Student: The target is a DUF4258 domain-containing protein from Bacillota.

Target sequence: MSAKVIKAFRKRIEENVKKLFKEGSVKWDPHALAELDNDDITTEEVKAAIDSIELIELYWTHGYYSPKCLLYISIPGKPHTHIVTILSDTHVYVKTGYIVSDAKKFKSDGKTRVKDFEK

Starting minibinder: DEEEPEDRRDTRRILRILERAMELAENESESAALAYLRRAKRDGKISGSTASHFTSFVRAYVAENQ

A model of the two together, with the target as the first chain:
Amino acid sequence: MSAKVIKAFRKRIEENVKKLFKEGSVKWDPHALAELDNDDITTEEVKAAIDSIELIELYWTHGYYSPKCLLYISIPGKPHTHIVTILSDTHVYVKTGYIVSDAKKFKSDGKTRVKDFEK
Amino acid sequence: DEEEPEDRRDTRRILRILERAMELAENESESAALAYLRRAKRDGKISGSTASHFTSFVRAYVAENQ
Repeated sequence: MSAKVIKAFRKRIEENVKKLFKEGSVKWDPHALAELDNDDITTEEVKAAIDSIELIELYWTHGYYSPKCLLYISIPGKPHTHIVTILSDTHVYVKTGYIVSDAKKFKSDGKTRVKDFEK
Repeated sequence: DEEEPEDRRDTRRILRILERAMELAENESESAALAYLRRAKRDGKISGSTASHFTSFVRAYVAENQ
């Protein structure tokens, strides 16, 4: 029951992110723009690839915030890429985005966290 | 690192609220689940945005399973 409910909810979150992106209901944090630019990724490339997202992690910070989403995205011509969003009921707020480069944190698929008890 | 130990605890607490709302929807009624979510929001246990996401999920799930 609980695992099935949470899995279904995660899928709905993925779909909500895609829907809001396609509607143009996206706000870009200046930090996200700078990080993506450093990795030679445009916001248009992210938008065009939005159907490829996979929710890696869903979490809340300090109890009263909108859910935060760590998303994998497959952008043609780019290595594995992550975007971090906050999902409100009206907008997706892109907080950061970057090419996945830290093999200590993620496996080679770019999607599976390497568990590390002592970081 | 985006995920802190406190975030994992908060995340479990928040998702338990969704699980309880779904138990109410299945065992009692959609209305009981939505009332529970309104109370959780009023009491500061979830944000308005989170309550909106949970409410929409409960409604969609009930509609798909009738």

Tutor: All the structures and binding outcomes here are computed predictions, and none is an experimental measurement.

Student: What do E2S, F54L and S56D do to the starting binder?

Tutor: They make it a much poorer predicted binder, so the start remains the current lead. In helix 3, F54 lies against target F9 and W60, whereas the smaller leucine holds neither. D56 puts a negative charge near target D89. Either change could outweigh the hydrogen bond that S2, in the N-terminal loop, gains to target K105.

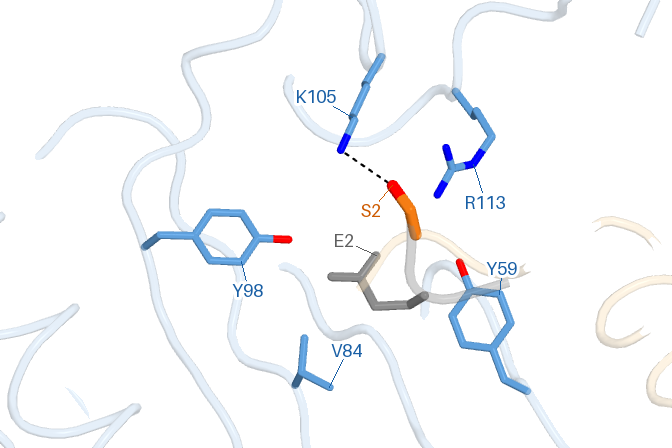
E2S near target K105 and R113, with the old side chain gray, the new one orange and target residues blue. Only one of the repeated predictions is pictured each time, with dashes for its possible hydrogen bonds; the discussion ignores those that don't recur across predictions.

Student: What about D10N, L15F, H53F and S56D?

Tutor: Predicted binding is about the same, and none is kept. F15 in helix 1 trades target I6 for M1, F9 and L58 while retaining W60. F53 in helix 3 reaches target N16 and S88, but loses F9 and histidine's hydrogen bond to the L87 backbone. Binder N10 and D56 stay peripheral. Gains and losses may cancel.

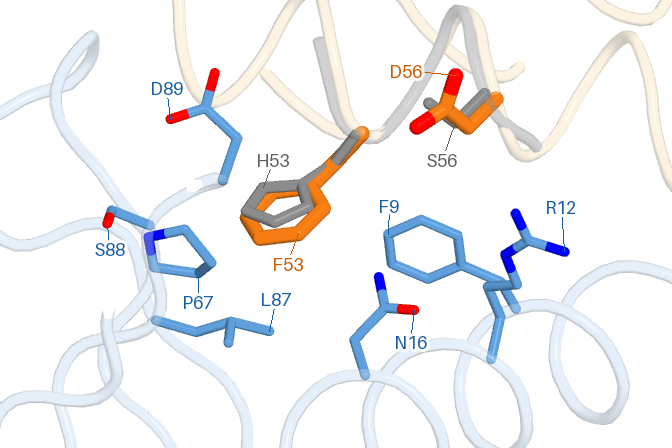
H53F and S56D with target F9, R12, L87 and D89.

Student: And L18Y, T50Q and F54D?

Tutor: That is a far poorer predicted binder, with no reliable placement on the target. In the current lead, L18 and F54 both touch target F9, and T50 hydrogen-bonds to target W60. Putting a charged aspartate against those aromatic rings is probably costly, though the three mutations cannot be separated.

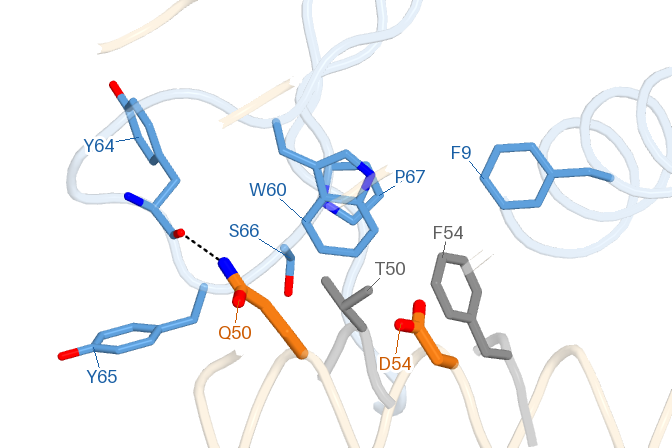
T50Q and F54D with target F9, W60 and Y65.

Student: How do D1V, E3H and L18V fare?

Tutor: The result is a poorer predicted binder. At the N-terminus, V1 meets target V84, and H3 replaces a like-charge pairing with target E57 by hydrogen bonds to E57 and Y59. But the shorter V18 in helix 1 loses target V5, and the binder shifts, so that its T11 and L15 no longer rest against target W60.

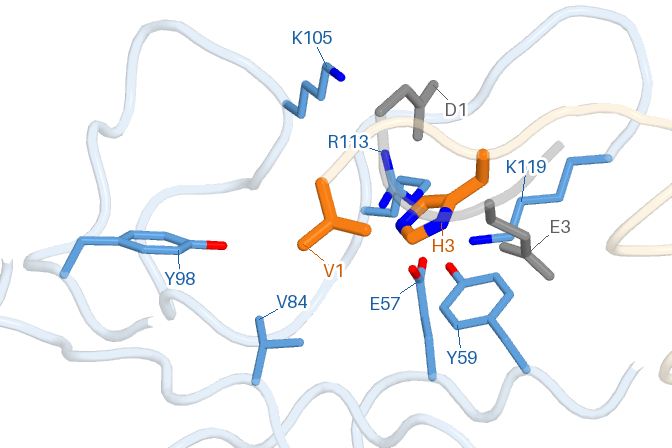
D1V and E3H with target E57, Y59 and V84.

Student: Suppose we take D1T, E2D, T11N and A60V.

Tutor: We get a much poorer predicted binder, whose position is uncertain. Binder D1, E2 and A60 only graze the target. T11 in helix 1, however, rests against target Y59 and W60 and hydrogen-bonds to the W60 backbone. Asparagine lacks threonine's methyl group and may not manage both jobs.

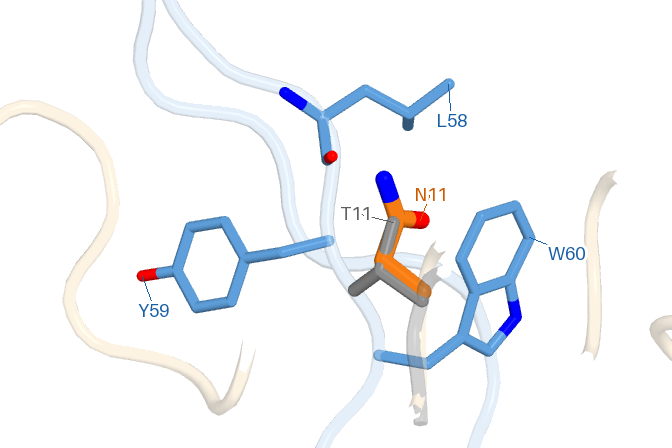
T11N, laid onto the earlier design's pose, with target Y59 and W60.

Student: What happens with I14T, A51F and S52R?

Tutor: Together they give a far poorer predicted binder. T14 in helix 1 stays against target W60 and adds a hydrogen bond to its backbone. In helix 3, R52 forms a salt bridge with target D89, while F51 finds no partner. The binder shifts, though, and its T50 loses the bond to the target Y65 backbone, so the new polar contacts may come at the expense of fit.

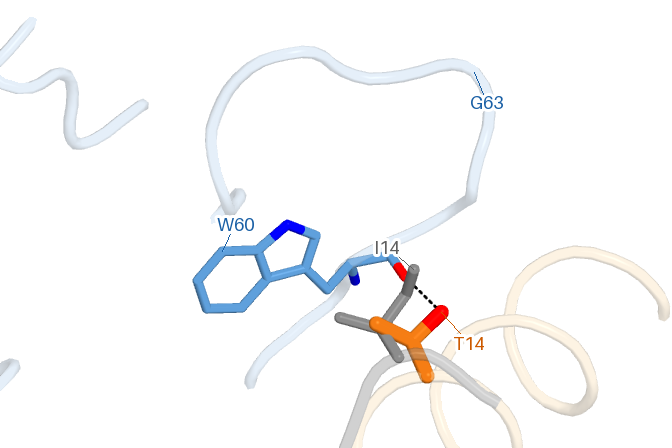
I14T beside target W60 and G63.

Student: How about E2W, E19D, K45Y and F57M?

Tutor: This variant is a much poorer predicted binder. The large W2 settles among target Y59, L70, V84 and Y98, but the binder moves. In helix 3, M57 retains target F9 and loses the A8 and R12 contacts that phenylalanine makes. D19 trades target S2 for M1, and Y45 only brushes target H62. A well-anchored tail apparently cannot compensate for disturbed helices.

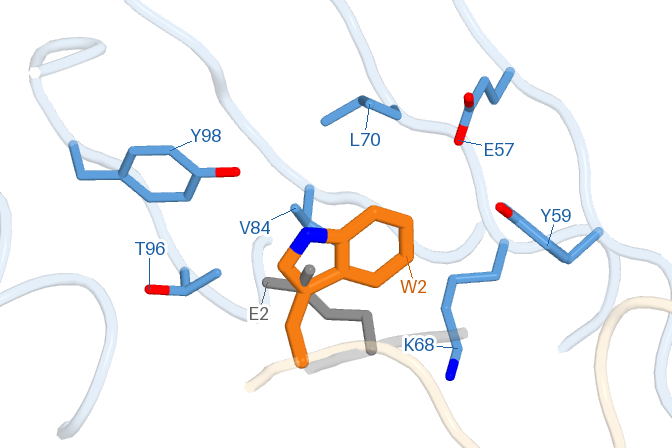
E2W, with the old binder laid onto the new pose, near target Y59, L70, V84 and Y98.

Student: And E3H, M22W and F57V?

Tutor: They yield a poorer predicted binder. Binder H3 again hydrogen-bonds to target E57, and W22 in helix 1 covers target A8 as well as V5. V57 keeps target F9 and R12 but gives up A8. Valine may have the wrong shape to stand in for the ring.

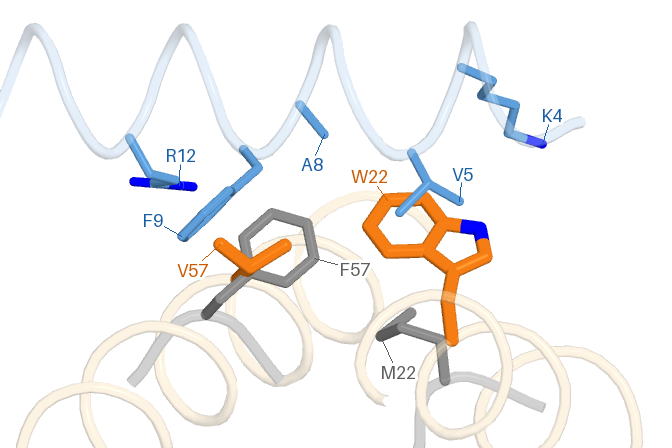
F57V and M22W with target V5, A8, F9 and R12.

Student: What comes of E19R, S52D and F57M?

Tutor: A far poorer predicted binder, with no dependable binding geometry. In the current lead, E19 touches target S2, and S52 lies near target D89, which an aspartate could repel. The F57 ring is also gone again, but without a trustworthy structure these remain guesses.

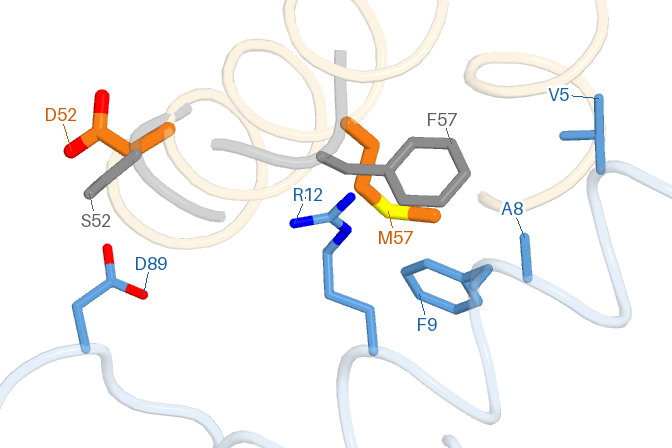
F57M and S52D with target F9, R12 and D89.

Student: What do the predictions say about D1R, T11E and L18A?

Tutor: The design becomes a much poorer predicted binder. It shifts, and its R1 forms a salt bridge with target E35. In helix 1, E11 touches target L58 in place of Y59 and W60, losing the backbone hydrogen bond, and A18 reaches neither target V5 nor F9. Losing both helix anchors probably matters more than the tail's gain.

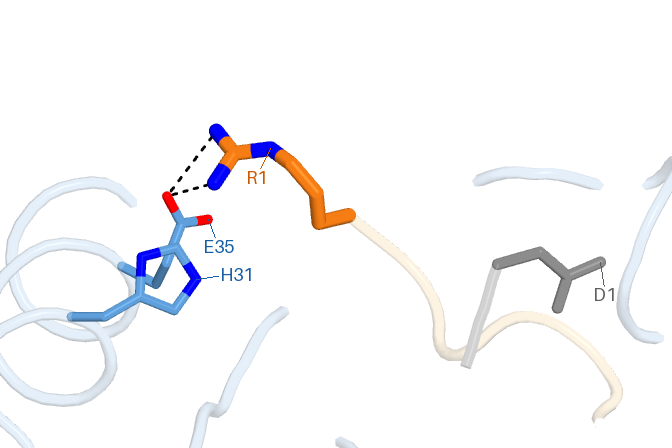
D1R, with the old binder laid onto the new pose, near target H31 and E35.

Student: Consider E3R, S49T, S56W and F57Y.

Tutor: That combination is a far poorer predicted binder and cannot be placed with confidence. In helix 3 of the current lead, S49 hydrogen-bonds to target S66, while S56 and F57 lie beside target R12. A bulky tryptophan and an added hydroxyl might crowd that spot, obscuring any benefit from removing binder E3's like-charge pairing with target E57.

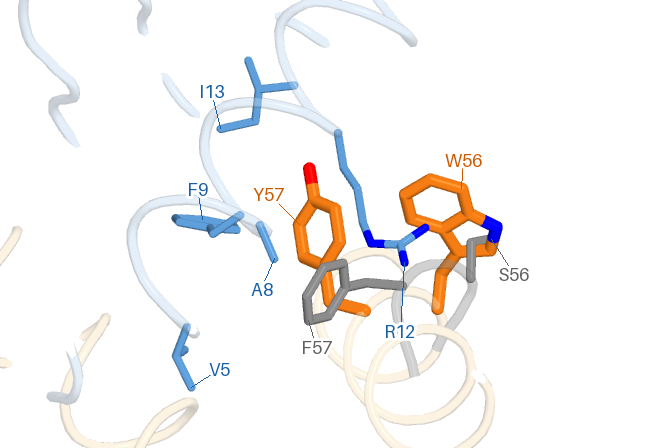
F57Y and S56W with target A8, F9 and R12.

Student: What about E2V, I14G, S47D and T50I?

Tutor: These make a much poorer predicted binder. Glycine strips away nearly all of binder I14's contact with target W60 and tends to weaken helices. I50 still touches that tryptophan but has no hydroxyl to bond to it or to the target Y65 backbone. Loop residue D47 takes up a bond to that backbone, apparently not enough, and V2 has no lasting contact.

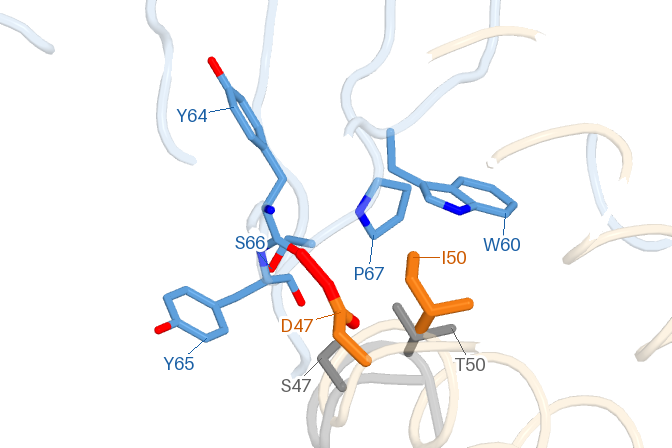
T50I and S47D with target W60, Y65, S66 and P67.

Student: How does the binder take T11I, E26V and F54K?

Tutor: It turns into a far poorer predicted binder, with no credible docking position. Isoleucine cannot make binder T11's side-chain hydrogen bond to the target W60 backbone, and K54 brings a charge where phenylalanine meets target F9 and W60. Binder E26 only skims target M1, so it seems the least likely cause.

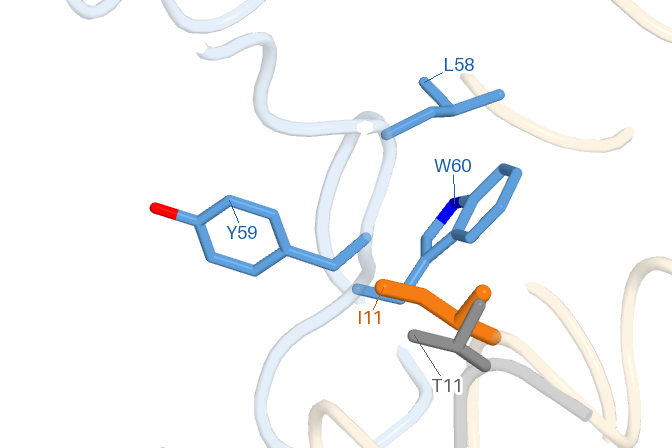
T11I, laid onto the earlier design's pose, with target L58, Y59 and W60.

Student: And D1G, D7E, E19Q and S47D?

Tutor: The outcome is a poorer predicted binder. In helix 1, the longer E7 reaches a salt bridge with target K68, and Q19 adds target I6. G1 holds nothing. But the binder shifts, D47 loses serine's contact with target Y65, and binder S49 and T50 lose their bonds to target S66 and Y65. Loosening the hold on that target loop may be the cost.

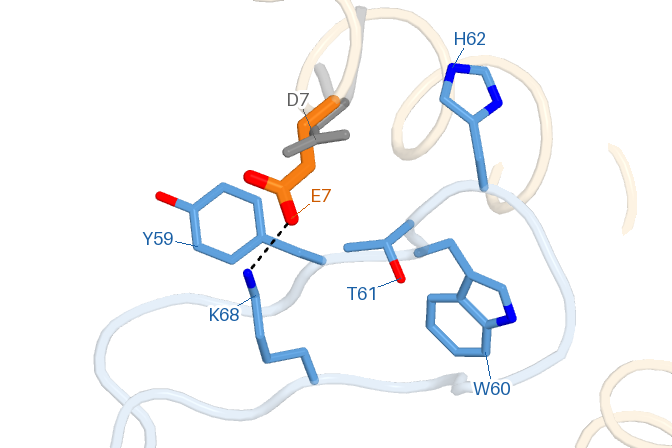
D7E with target Y59, T61 and K68.

Student: Where do D1Q, D7S and F57I take the design?

Tutor: To a far poorer predicted binder, whose placement is unreliable. Binder D1 is marginal and D7 leans on target T61, while F57 spans target A8, F9 and R12. A branched isoleucine may fail to cover what the flat ring does, although the other mutations could contribute.

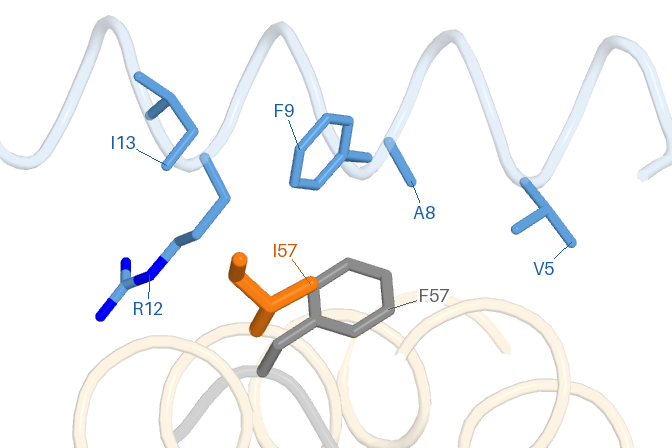
F57I with target A8, F9 and R12.

Student: What do I14H, L15F, S49V and S56D do?

Tutor: They give a better predicted binder, and all four pass into the current lead. In helix 1, H14 sets a ring against target W60, while the larger F15 retains target I6 and W60 and adds L58. In helix 3, V49 trades serine's bond to target S66 for contact with S88, and D56 stays marginal. Binder D10 also gains a hydrogen bond to target H62.

Student: Which mutation deserves the credit?

Tutor: None is isolated. L15F and S56D appear in an earlier trial without a net gain, which hints at I14H, S49V or the combination.

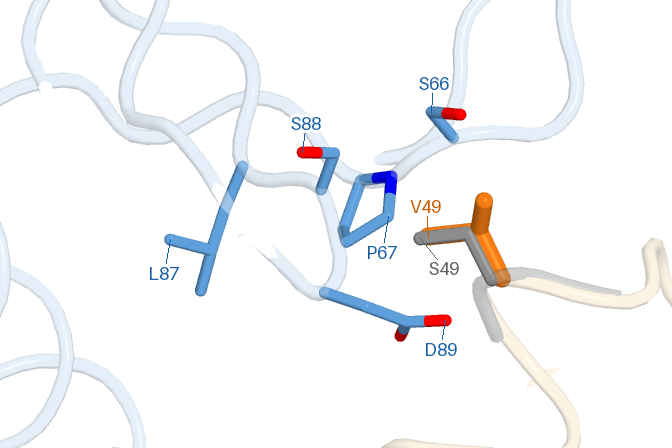
S49V with target S66, P67 and S88.

Student: What about D7H, E19V and H53F?

Tutor: This is a better predicted binder than the current lead and replaces it, carrying all three forward. H7 stays against target T61 but drops aspartate's bond to the H62 backbone, which binder D10 picks up. V19 adds the nonpolar target V5 to its contact with S2. F53 gives up the bond to the target L87 backbone, but keeps F9, P67 and L87 and adds I13 and S88. Fuller hydrophobic coverage may explain the gain. Unlike in the earlier H53F trial, the ring retains target F9, so its value may depend on its neighbors.

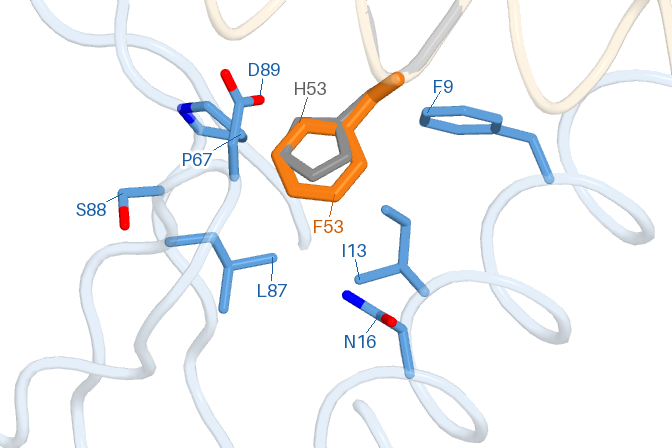
H53F with target F9, I13, P67, L87 and S88.

Student: And F15H, E26K, T50I and F57I?

Tutor: The design becomes a much poorer predicted binder with no trustworthy position, so the current lead stands. H15 puts a more polar ring where phenylalanine meets target I6, L58 and W60. I50 lacks the hydroxyl that bonds to target W60 and Y65, and I57 removes the ring beside target F9. Any of these could be responsible, and binder position 26, at the fringe, seems less likely.

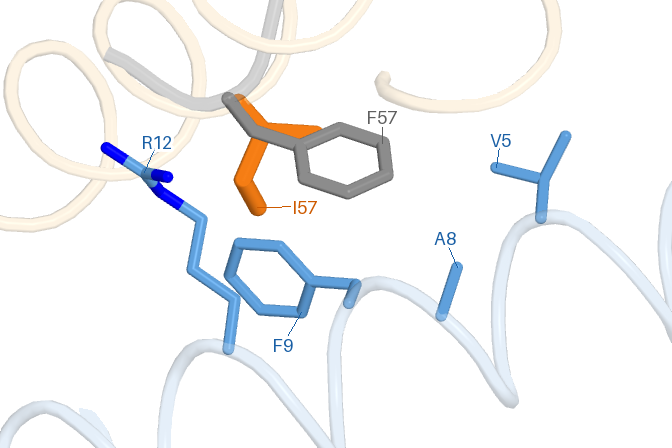
F57I, laid onto the earlier design's pose, with target A8, F9 and R12.

Student: Which design is best overall?

Tutor: The one carrying D7H, I14H, L15F, E19V, S49V, H53F and S56D. It is a far better predicted binder than the start, and its interface is modelled with confidence.

Final sequence: DEEEPEHRRDTRRHFRILVRAMELAENESESAALAYLRRAKRDGKISGVTASFFTDFVRAYVAENQ

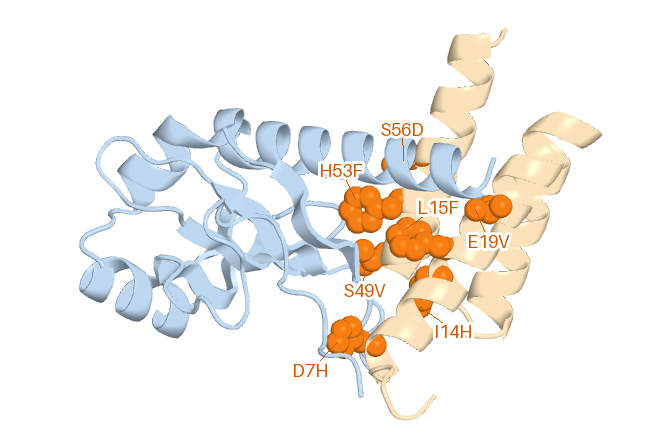
The whole final complex, with the target pale blue, the binder pale orange and the side chains that differ from the start as orange spheres.

Student: So what does this target want from a binder?

Tutor: The predictions favor hydrophobic coverage of target F9 and W60, with a few well-placed hydrogen bonds. On binder helix 3, that means phenylalanine at 54 touching both, at 57 across target A8, F9 and R12, and probably at 53 toward target I13, P67 and L87. On helix 1, they favor leucine at 18 against target V5 and F9, with rings at 14 and 15 against W60. Threonines at binder 11 and 50 both touch that tryptophan and bond to the target backbone at W60 and Y65. Valines at binder 19 and 49 fit at the edges.

Every variant that replaces binder T11, L18, T50, F54 or F57 is a poorer predicted binder, though each also carries other mutations. The predictions therefore argue against shrinking or charging those side chains, removing the threonine hydroxyls, or trading the helices' fit for extra contacts in the N-terminal tail.